Mutating a nanobody against an ANTAR domain-containing protein

The target was an ANTAR domain-containing protein from Rhodobacterales, possibly a single domain of a larger chain. Its site was a largely helical surface on which charged side chains lay among hydrophobic ones.

Target sequence: MAKEEELIRLERELVDTRNAAVAMILGMAEGIVSSPAGREELASGFEAAAKDADQVTKRLATLVSLALRNGGRC

Starting nanobody (VHH): QVQLQESGGGLVQSGGSLRLSCAASRNIYSFYIMGWYRQAPGNQRELVASITSLGRTKYVDSVKGRFTISRDIAENTVYLQMNSLNPEDTAVYYCKGTLVDDDEEEDYWGKGTQVTVSS

The two are predicted to dock like this:
């Protein structure tokens, strides 16, 4: 019971951290590009840079790329 | 505006299979948890399966080994694969997603898709 509650709390904090990281990266991207073509170029760049990375990095790059292709929104 | 849209329901014979899809208007990994619920006439809505943003799954005992929740980040879709269906699985199936904003949980529901299992 206490162990499962702690796991749930940690999982929520990890999800919060990942969501915040994606949001910060998207905020930076907004300062660099403002067009669909620019967002597509950045999205492709994130995917290319993460091609041989570990799974955590690939997941973050995928989330950022998808948001960029969705108009810079999650 | 968060929207969830179910599809894939229908009529199937006992022992058959269906795959339900839940398409979301925002990234499915941003939800703390997504899941499938079902409601048969005269009953309360009950959890069937859930998956957290980190991939941890849970199932109600009556569907373990028969149903599998999964997701596809590129399609931005959560799936429920339903195998070995029996008439007791007949219900409207709903997709649910939970966000947390400033420590408040916000639940979002799809409109539901009917699953009918004939004997």

Residues are numbered sequentially along each chain, not by an antibody convention. All structures and binding outcomes were computed, and none was measured in the laboratory.

In the starting model, the nanobody's CDR2 loop met target Glu4, Glu11, Leu14, Val15 and Arg18. CDR1 reached Arg12, Val15, Asn19, Arg59 and Leu63, while CDR3 formed a salt bridge with Arg12. Each step mutated the running best, initially the starting design, and was compared with it.

Step 1. With S30I in CDR1 and S53Q in CDR2, the design ranked worse and was dropped. Binder Ser30 had made a backbone hydrogen bond to target Asn19, while Ser53 had rested against Val15 and hydrogen-bonded to Arg18. The variant could not be placed reliably, so its contacts were unknown. Larger side chains may have crowded these close approaches, but neither mutation could be singled out.

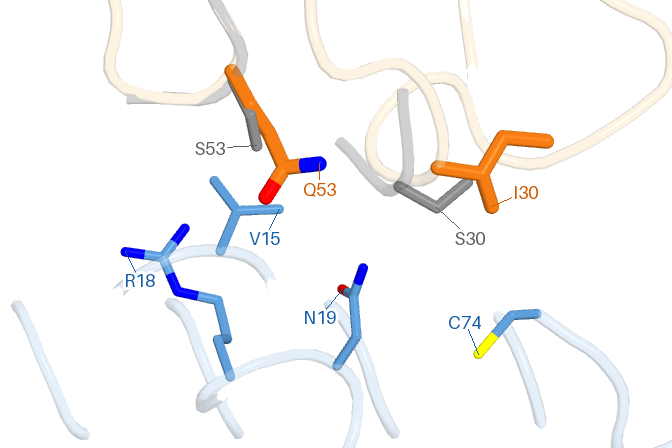
S30I and S53Q with target Val15, Arg18 and Asn19, showing old side chains in gray, new ones in orange and target residues in blue. The close-ups each come from a single predicted structure, whose polar contacts are dashed; the text follows the consensus of the predictions, so the two can differ.

Step 2. The CDR2 mutations L54Y and R56Y lowered predicted affinity and were not kept. Binder Leu54 had lain against target Glu11, Leu14 and Val15, and Arg56 had formed a salt bridge with Glu11. No dependable model of the complex emerged. Tyrosine is bulkier than leucine and lacks arginine's charge, so either fit or charge pairing could have suffered.

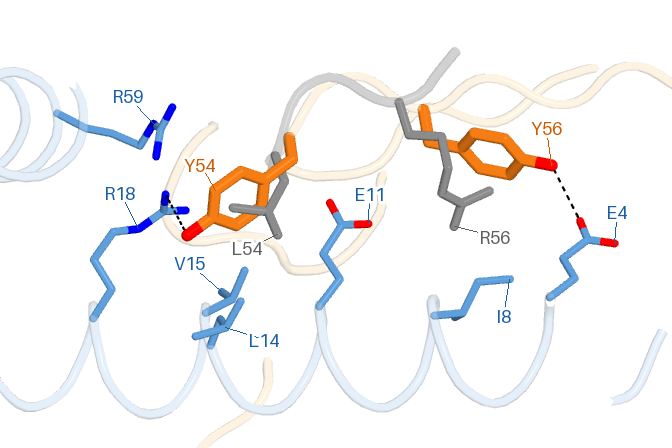
L54Y and R56Y with target Glu11, Leu14 and Val15.

Step 3. Combining S53K and R56Q in CDR2 made the nanobody far less likely to bind, by the model, and the pair was discarded. Its position on the target was uncertain. Lysine put a long, positive side chain where serine had bonded to the equally positive target Arg18, and neutral glutamine could not preserve the salt bridge to Glu11. Both were plausible costs.

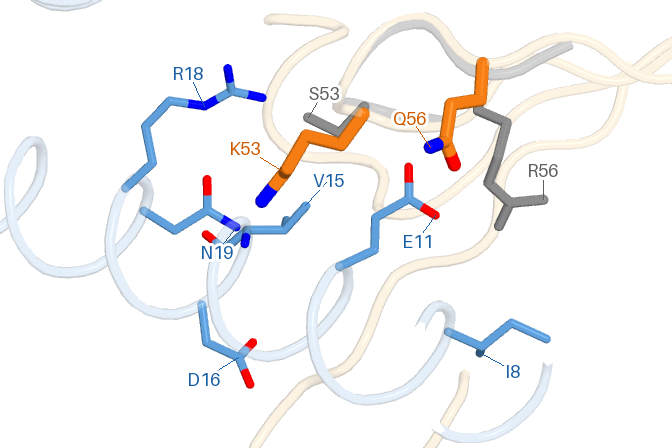
S53K and R56Q, laid onto the earlier design's pose, with target Glu11, Val15 and Arg18.

Step 4. After Y29G and Y32N in CDR1, predicted affinity fell sharply, and the starting design stayed. Binder Tyr29 had leaned on target Arg59 and Leu63, and Tyr32 on Arg12 and Val15. Removing both rings probably gave up much of the loop's contact surface, although the model offered no trustworthy arrangement to confirm this.

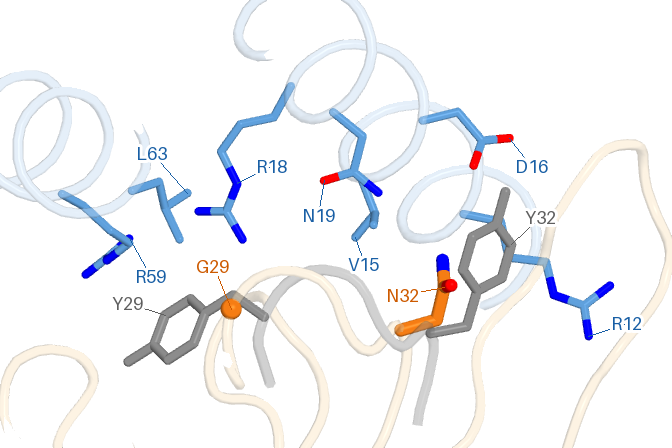
Y29G and Y32N with target Arg12, Val15, Arg59 and Leu63.

Step 5. Y29E alone was predicted to bind worse and was set aside. Glutamate might have been expected to pair with target Arg59, yet no convincing complex appeared. One interpretation was that a charged group made a poor neighbor for the hydrophobic Leu63, which the tyrosine had also touched.

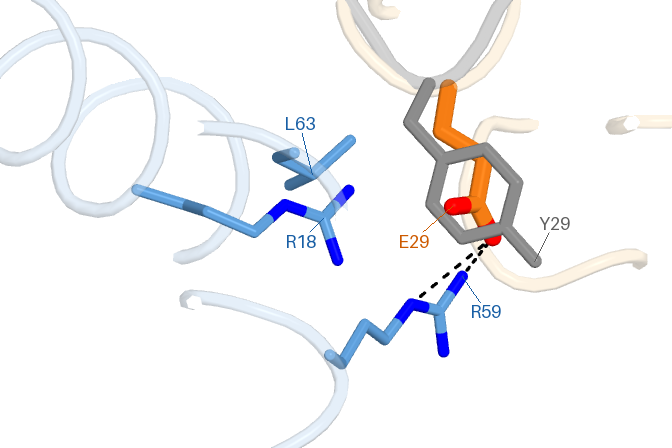
Y29E with target Arg18, Arg59 and Leu63.

Step 6. With Y29Q in CDR1 and E105D in CDR3, predicted affinity rose, and this became the running best. Binder Gln29 exchanged the tyrosine's contacts with target Arg59 and Leu63 for a backbone hydrogen bond to Arg18. The shorter Asp105 kept the salt bridge to Arg12. Binder Val100 gained contact with target Asp16, and binder Asp102 came near that like charge. Meanwhile, binder Ser53 and Leu54 lost contact with target Val15, as did framework Ile73 with target Thr62. The interface seemed to have settled slightly differently, and the gain could be credited only to the pair.

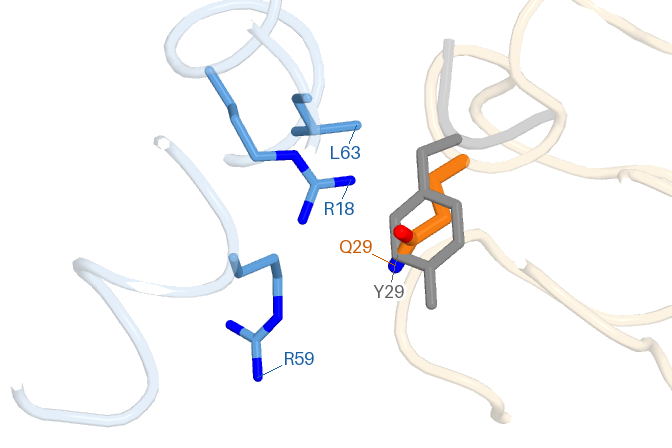
Y29Q with target Arg18, Arg59 and Leu63.

Step 7. S30I in CDR1 and V100I in CDR3 left predicted affinity about the same and were not adopted. Binder Ile30 retained the backbone hydrogen bond to target Asn19 and added contact with Cys74, while Ile100 touched Arg12 and Asp16 as valine had. Binder Gln29 and Tyr32 reached target Leu63 and Val15, respectively, and binder Arg26 traded its packing against Cys74 for a hydrogen bond to that backbone. The added contacts brought no clear benefit. Since Ile30 was accommodated here, S53Q became the likelier cause of the loss in step 1.

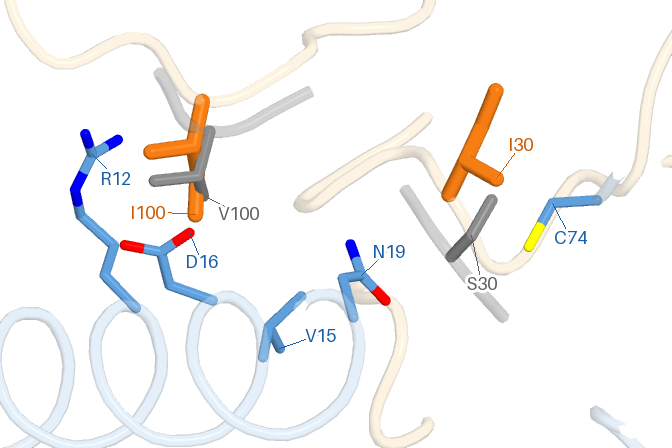
S30I and V100I with target Arg12, Asp16, Asn19 and Cys74.

Step 8. The variant carrying S30R and V100D ranked worse, with no well-defined placement, and was dropped. Arginine brought bulk and charge to the binder position that bonded to target Asn19. Aspartate put a negative charge where valine had touched both Arg12 and the acidic Asp16. This step could not separate their effects.

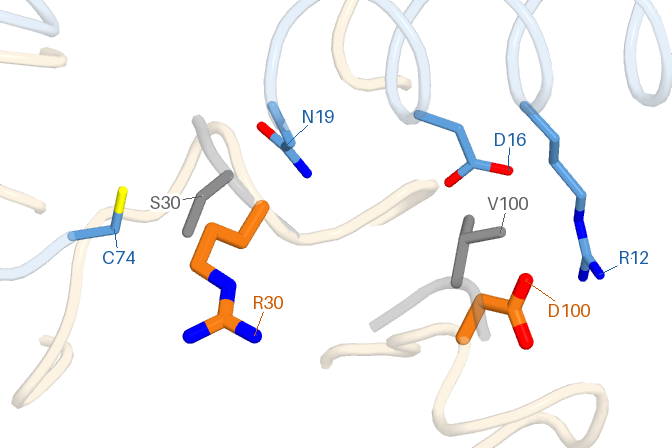
S30R and V100D with target Arg12, Asp16 and Asn19.

Step 9. S53Q together with D105E was predicted to bind far worse and was rejected. The model could not settle on a complex. Binder Glu105 had bridged to target Arg12 in the starting design, which directed suspicion toward replacing the small Ser53 beside Arg18. However, the reversion might also have undone part of the gain from step 6.

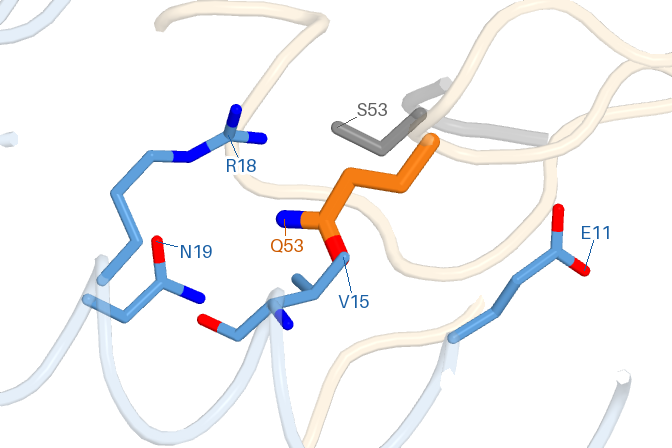
S53Q, laid onto the earlier design's pose, with target Val15 and Arg18.

Step 10. For F31D in CDR1 with R56V in CDR2, predicted affinity was much lower, and the running best stood. Binder Phe31 had only grazed target Val15, though its ring might have supported the loop. Valine could not replace the salt bridge from Arg56 to target Glu11. With the variant's placement in doubt, either loss could have been responsible.

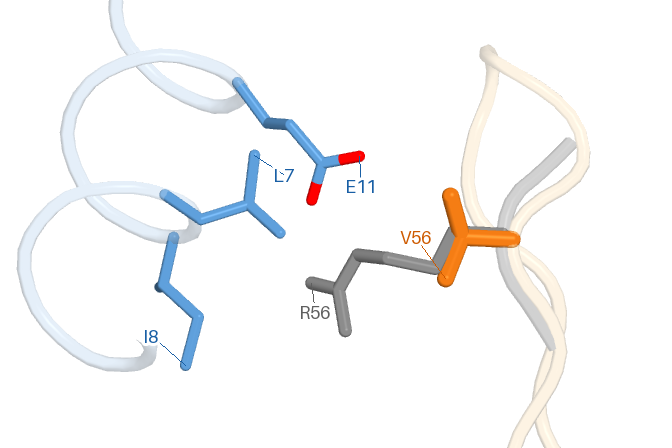
R56V, laid onto the earlier design's pose, with target Leu7, Ile8 and Glu11.

Step 11. Y32R in CDR1 and T52N in CDR2 ranked far worse and were discarded. Binder Tyr32 had lain against target Glu11 and Arg12, and Thr52 had both touched and hydrogen-bonded to Glu11. No reliable structure resulted. Arginine might have been repelled by Arg12, and asparagine, though polar, might not have reproduced threonine's geometry.

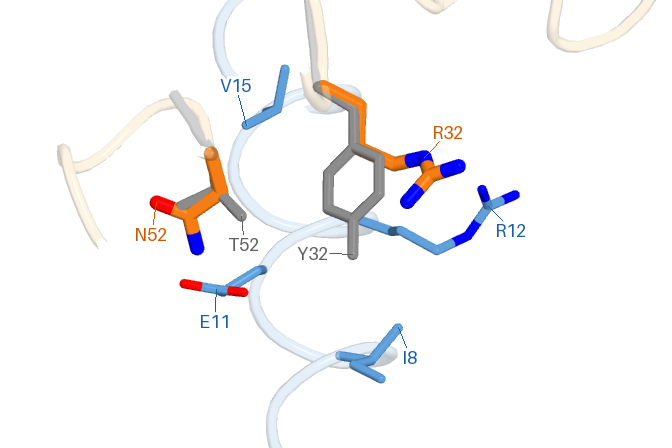
Y32R and T52N, laid onto the earlier design's pose, with target Glu11 and Arg12.

Step 12. V100D on its own made binding far less likely, by the model, and was not retained. The complex was again poorly defined, but only one mutation was involved. Valine and isoleucine had both fitted against target Arg12 and Asp16. Aspartate probably sacrificed that nonpolar contact and was repelled by Asp16, which could also account for step 8.

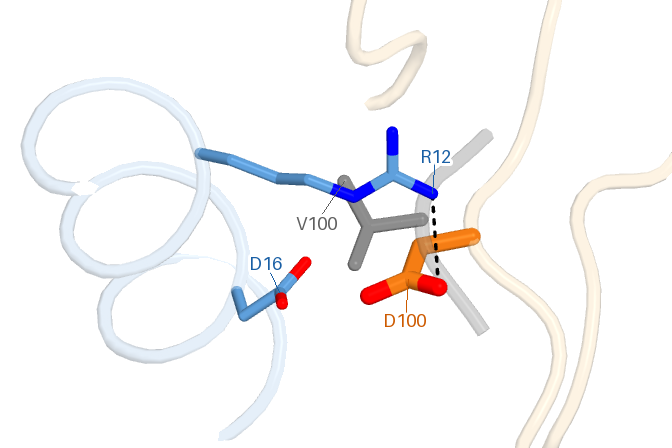
V100D with target Arg12 and Asp16.

Step 13. With K58Y in CDR2, predicted affinity fell steeply, so lysine stayed. Binder Lys58 had formed a salt bridge with target Glu4, which a neutral ring could not supply. Although the variant's contacts could not be established, this single mutation suggested that the charge pair mattered.

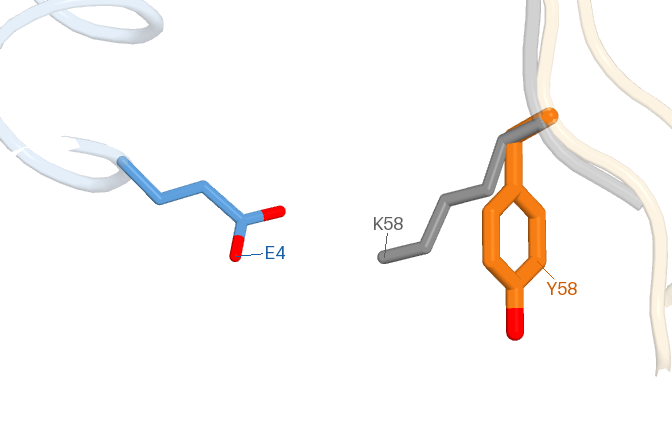
K58Y, laid onto the earlier design's pose, with target Glu4.

Step 14. Pairing S30D with V100I gave a design predicted to bind much worse, and it was dropped. It had no credible placement on the target. Because V100I had been tolerated in step 7, binder Asp30 was the likelier cause. Serine and isoleucine had both supported the backbone bond to target Asn19, whereas both variants with a charge at position 30 had fared poorly.

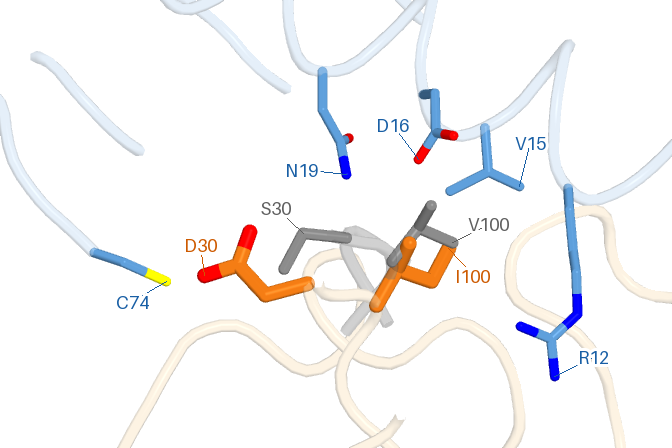
S30D and V100I with target Asp16, Asn19 and Cys74.

Step 15. D102E in CDR3 ranked about level with the running best and was not carried forward. Binder Asp102 had sat near target Asp16, whereas Glu102 made no consistent contact. Relieving that meeting of like charges gave no evident reward, suggesting that it had cost little.

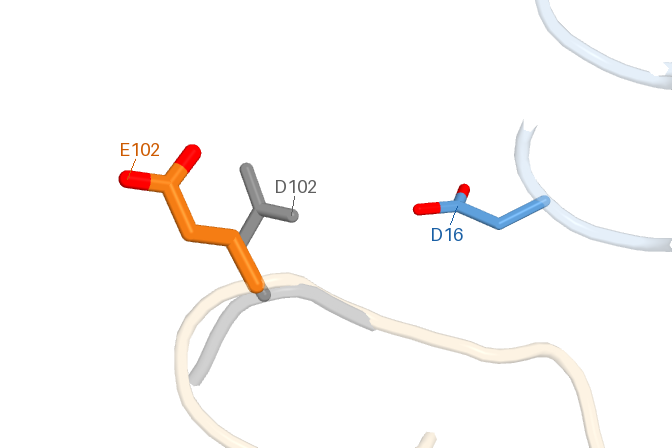
D102E with target Asp16.

Step 16. With L54R in CDR2 and D102A in CDR3, predicted affinity was far lower, and neither was kept. The model was unsure where this variant sat. Binder Leu54 had contacted target Glu11 and Leu14, so arginine put a charge beside a hydrophobic residue. That seemed a likelier problem than losing Asp102 near target Asp16, though neither mutation was tested alone.

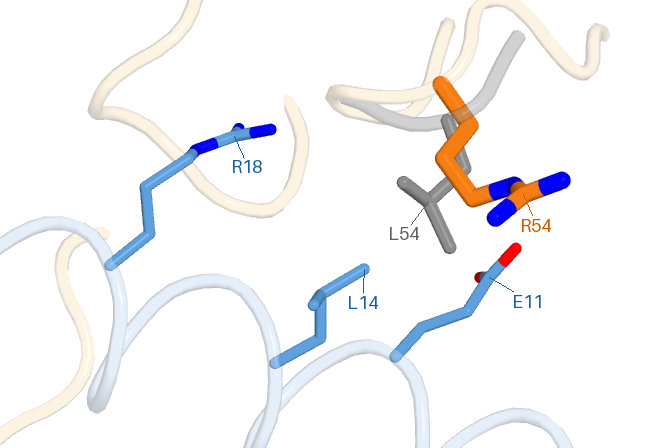
L54R with target Glu11, Leu14 and Arg18.

Step 17. N27I in CDR1 was predicted to bind far better and became the running best. Binder Asn27 had touched target Leu63, whereas Ile27 nestled against Leu66, Ala67 and Cys74. Binder Gln29 now contacted Leu63, and framework Ser25 gained a backbone hydrogen bond to target Asn70. The gain belonged to this one mutation, probably because a branched hydrocarbon suited the nonpolar patch better than a polar amide did.

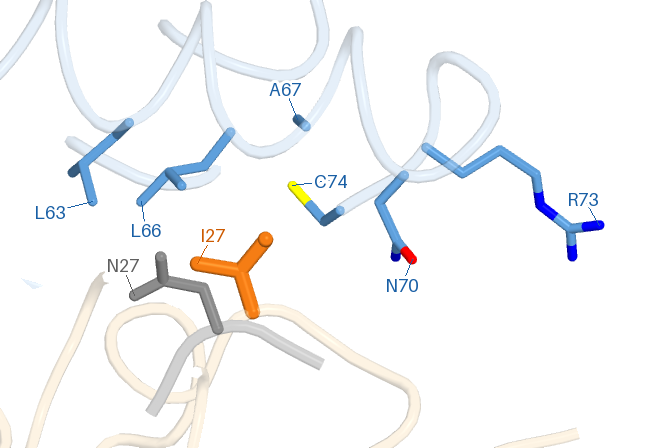
N27I with target Leu63, Leu66, Ala67, Asn70 and Cys74.

Step 18. Y32F with R56H ranked worse and was set aside. Binder Phe32 preserved the tyrosine's contacts with target Glu11 and Arg12, but His56 only brushed Glu11, where arginine had formed a salt bridge. The shorter, mostly neutral histidine was the more apparent cause, although loss of the tyrosine hydroxyl could have contributed.

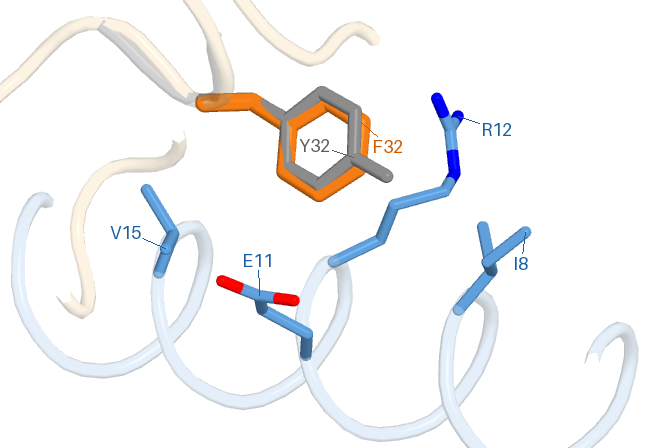
Y32F with target Glu11, Arg12 and Val15.

Step 19. After Q29H, predicted affinity fell markedly, and glutamine was retained. The nanobody shifted on the target, with His29 touching Asn19 in place of glutamine's backbone bond to Arg18 and contact with Leu63. Binder Ser25, Arg26 and Ile27 lost their contacts with target Asn70, Cys74 and Leu66, respectively. New salt bridges from binder Glu75 to target Arg18 and Arg59, and contact between binder Ile28 and target Cys74, did not compensate. Histidine apparently disturbed the CDR1 arrangement seen in step 17.

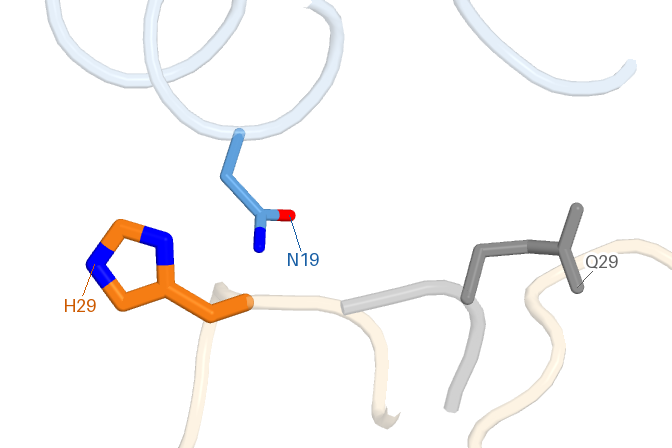
Q29H with target Asn19, the old binder laid onto the new pose.

The best design overall was that of step 17, carrying N27I, Y29Q and E105D. It ranked far better than the start, although its predicted interface was only moderately confident.

Final nanobody: QVQLQESGGGLVQSGGSLRLSCAASRIIQSFYIMGWYRQAPGNQRELVASITSLGRTKYVDSVKGRFTISRDIAENTVYLQMNSLNPEDTAVYYCKGTLVDDDEDEDYWGKGTQVTVSS

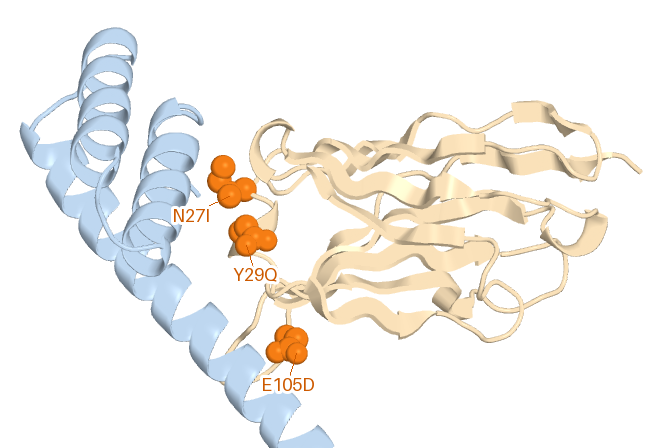
The whole final complex, with the target in pale blue, the binder in pale orange and side chains that differ from the start as orange spheres.

Against this target, the predictions favored a branched hydrophobic side chain at binder position 27, facing target Leu66, Ala67 and Cys74. Single mutations also supported glutamine over histidine at 29, a small nonpolar residue at 100 against Arg12 and Asp16, and lysine at 58 opposite Glu4. Evidence from paired mutations, which was less direct, favored arginine at 56 and threonine at 52 for Glu11, a small serine at 53 for Arg18, leucine at 54 beside Leu14, an aromatic ring at 32 and an uncharged residue at 30. An acidic residue at 105 paired with Arg12 in both the starting and final models, with aspartate preferred in combination with Gln29.

The predictions disfavored acidic residues at binder positions 29 and 100, and probably at 30. They also argued against enlarging positions 53 and 54 or giving up the positive charges that faced target Glu4 and Glu11.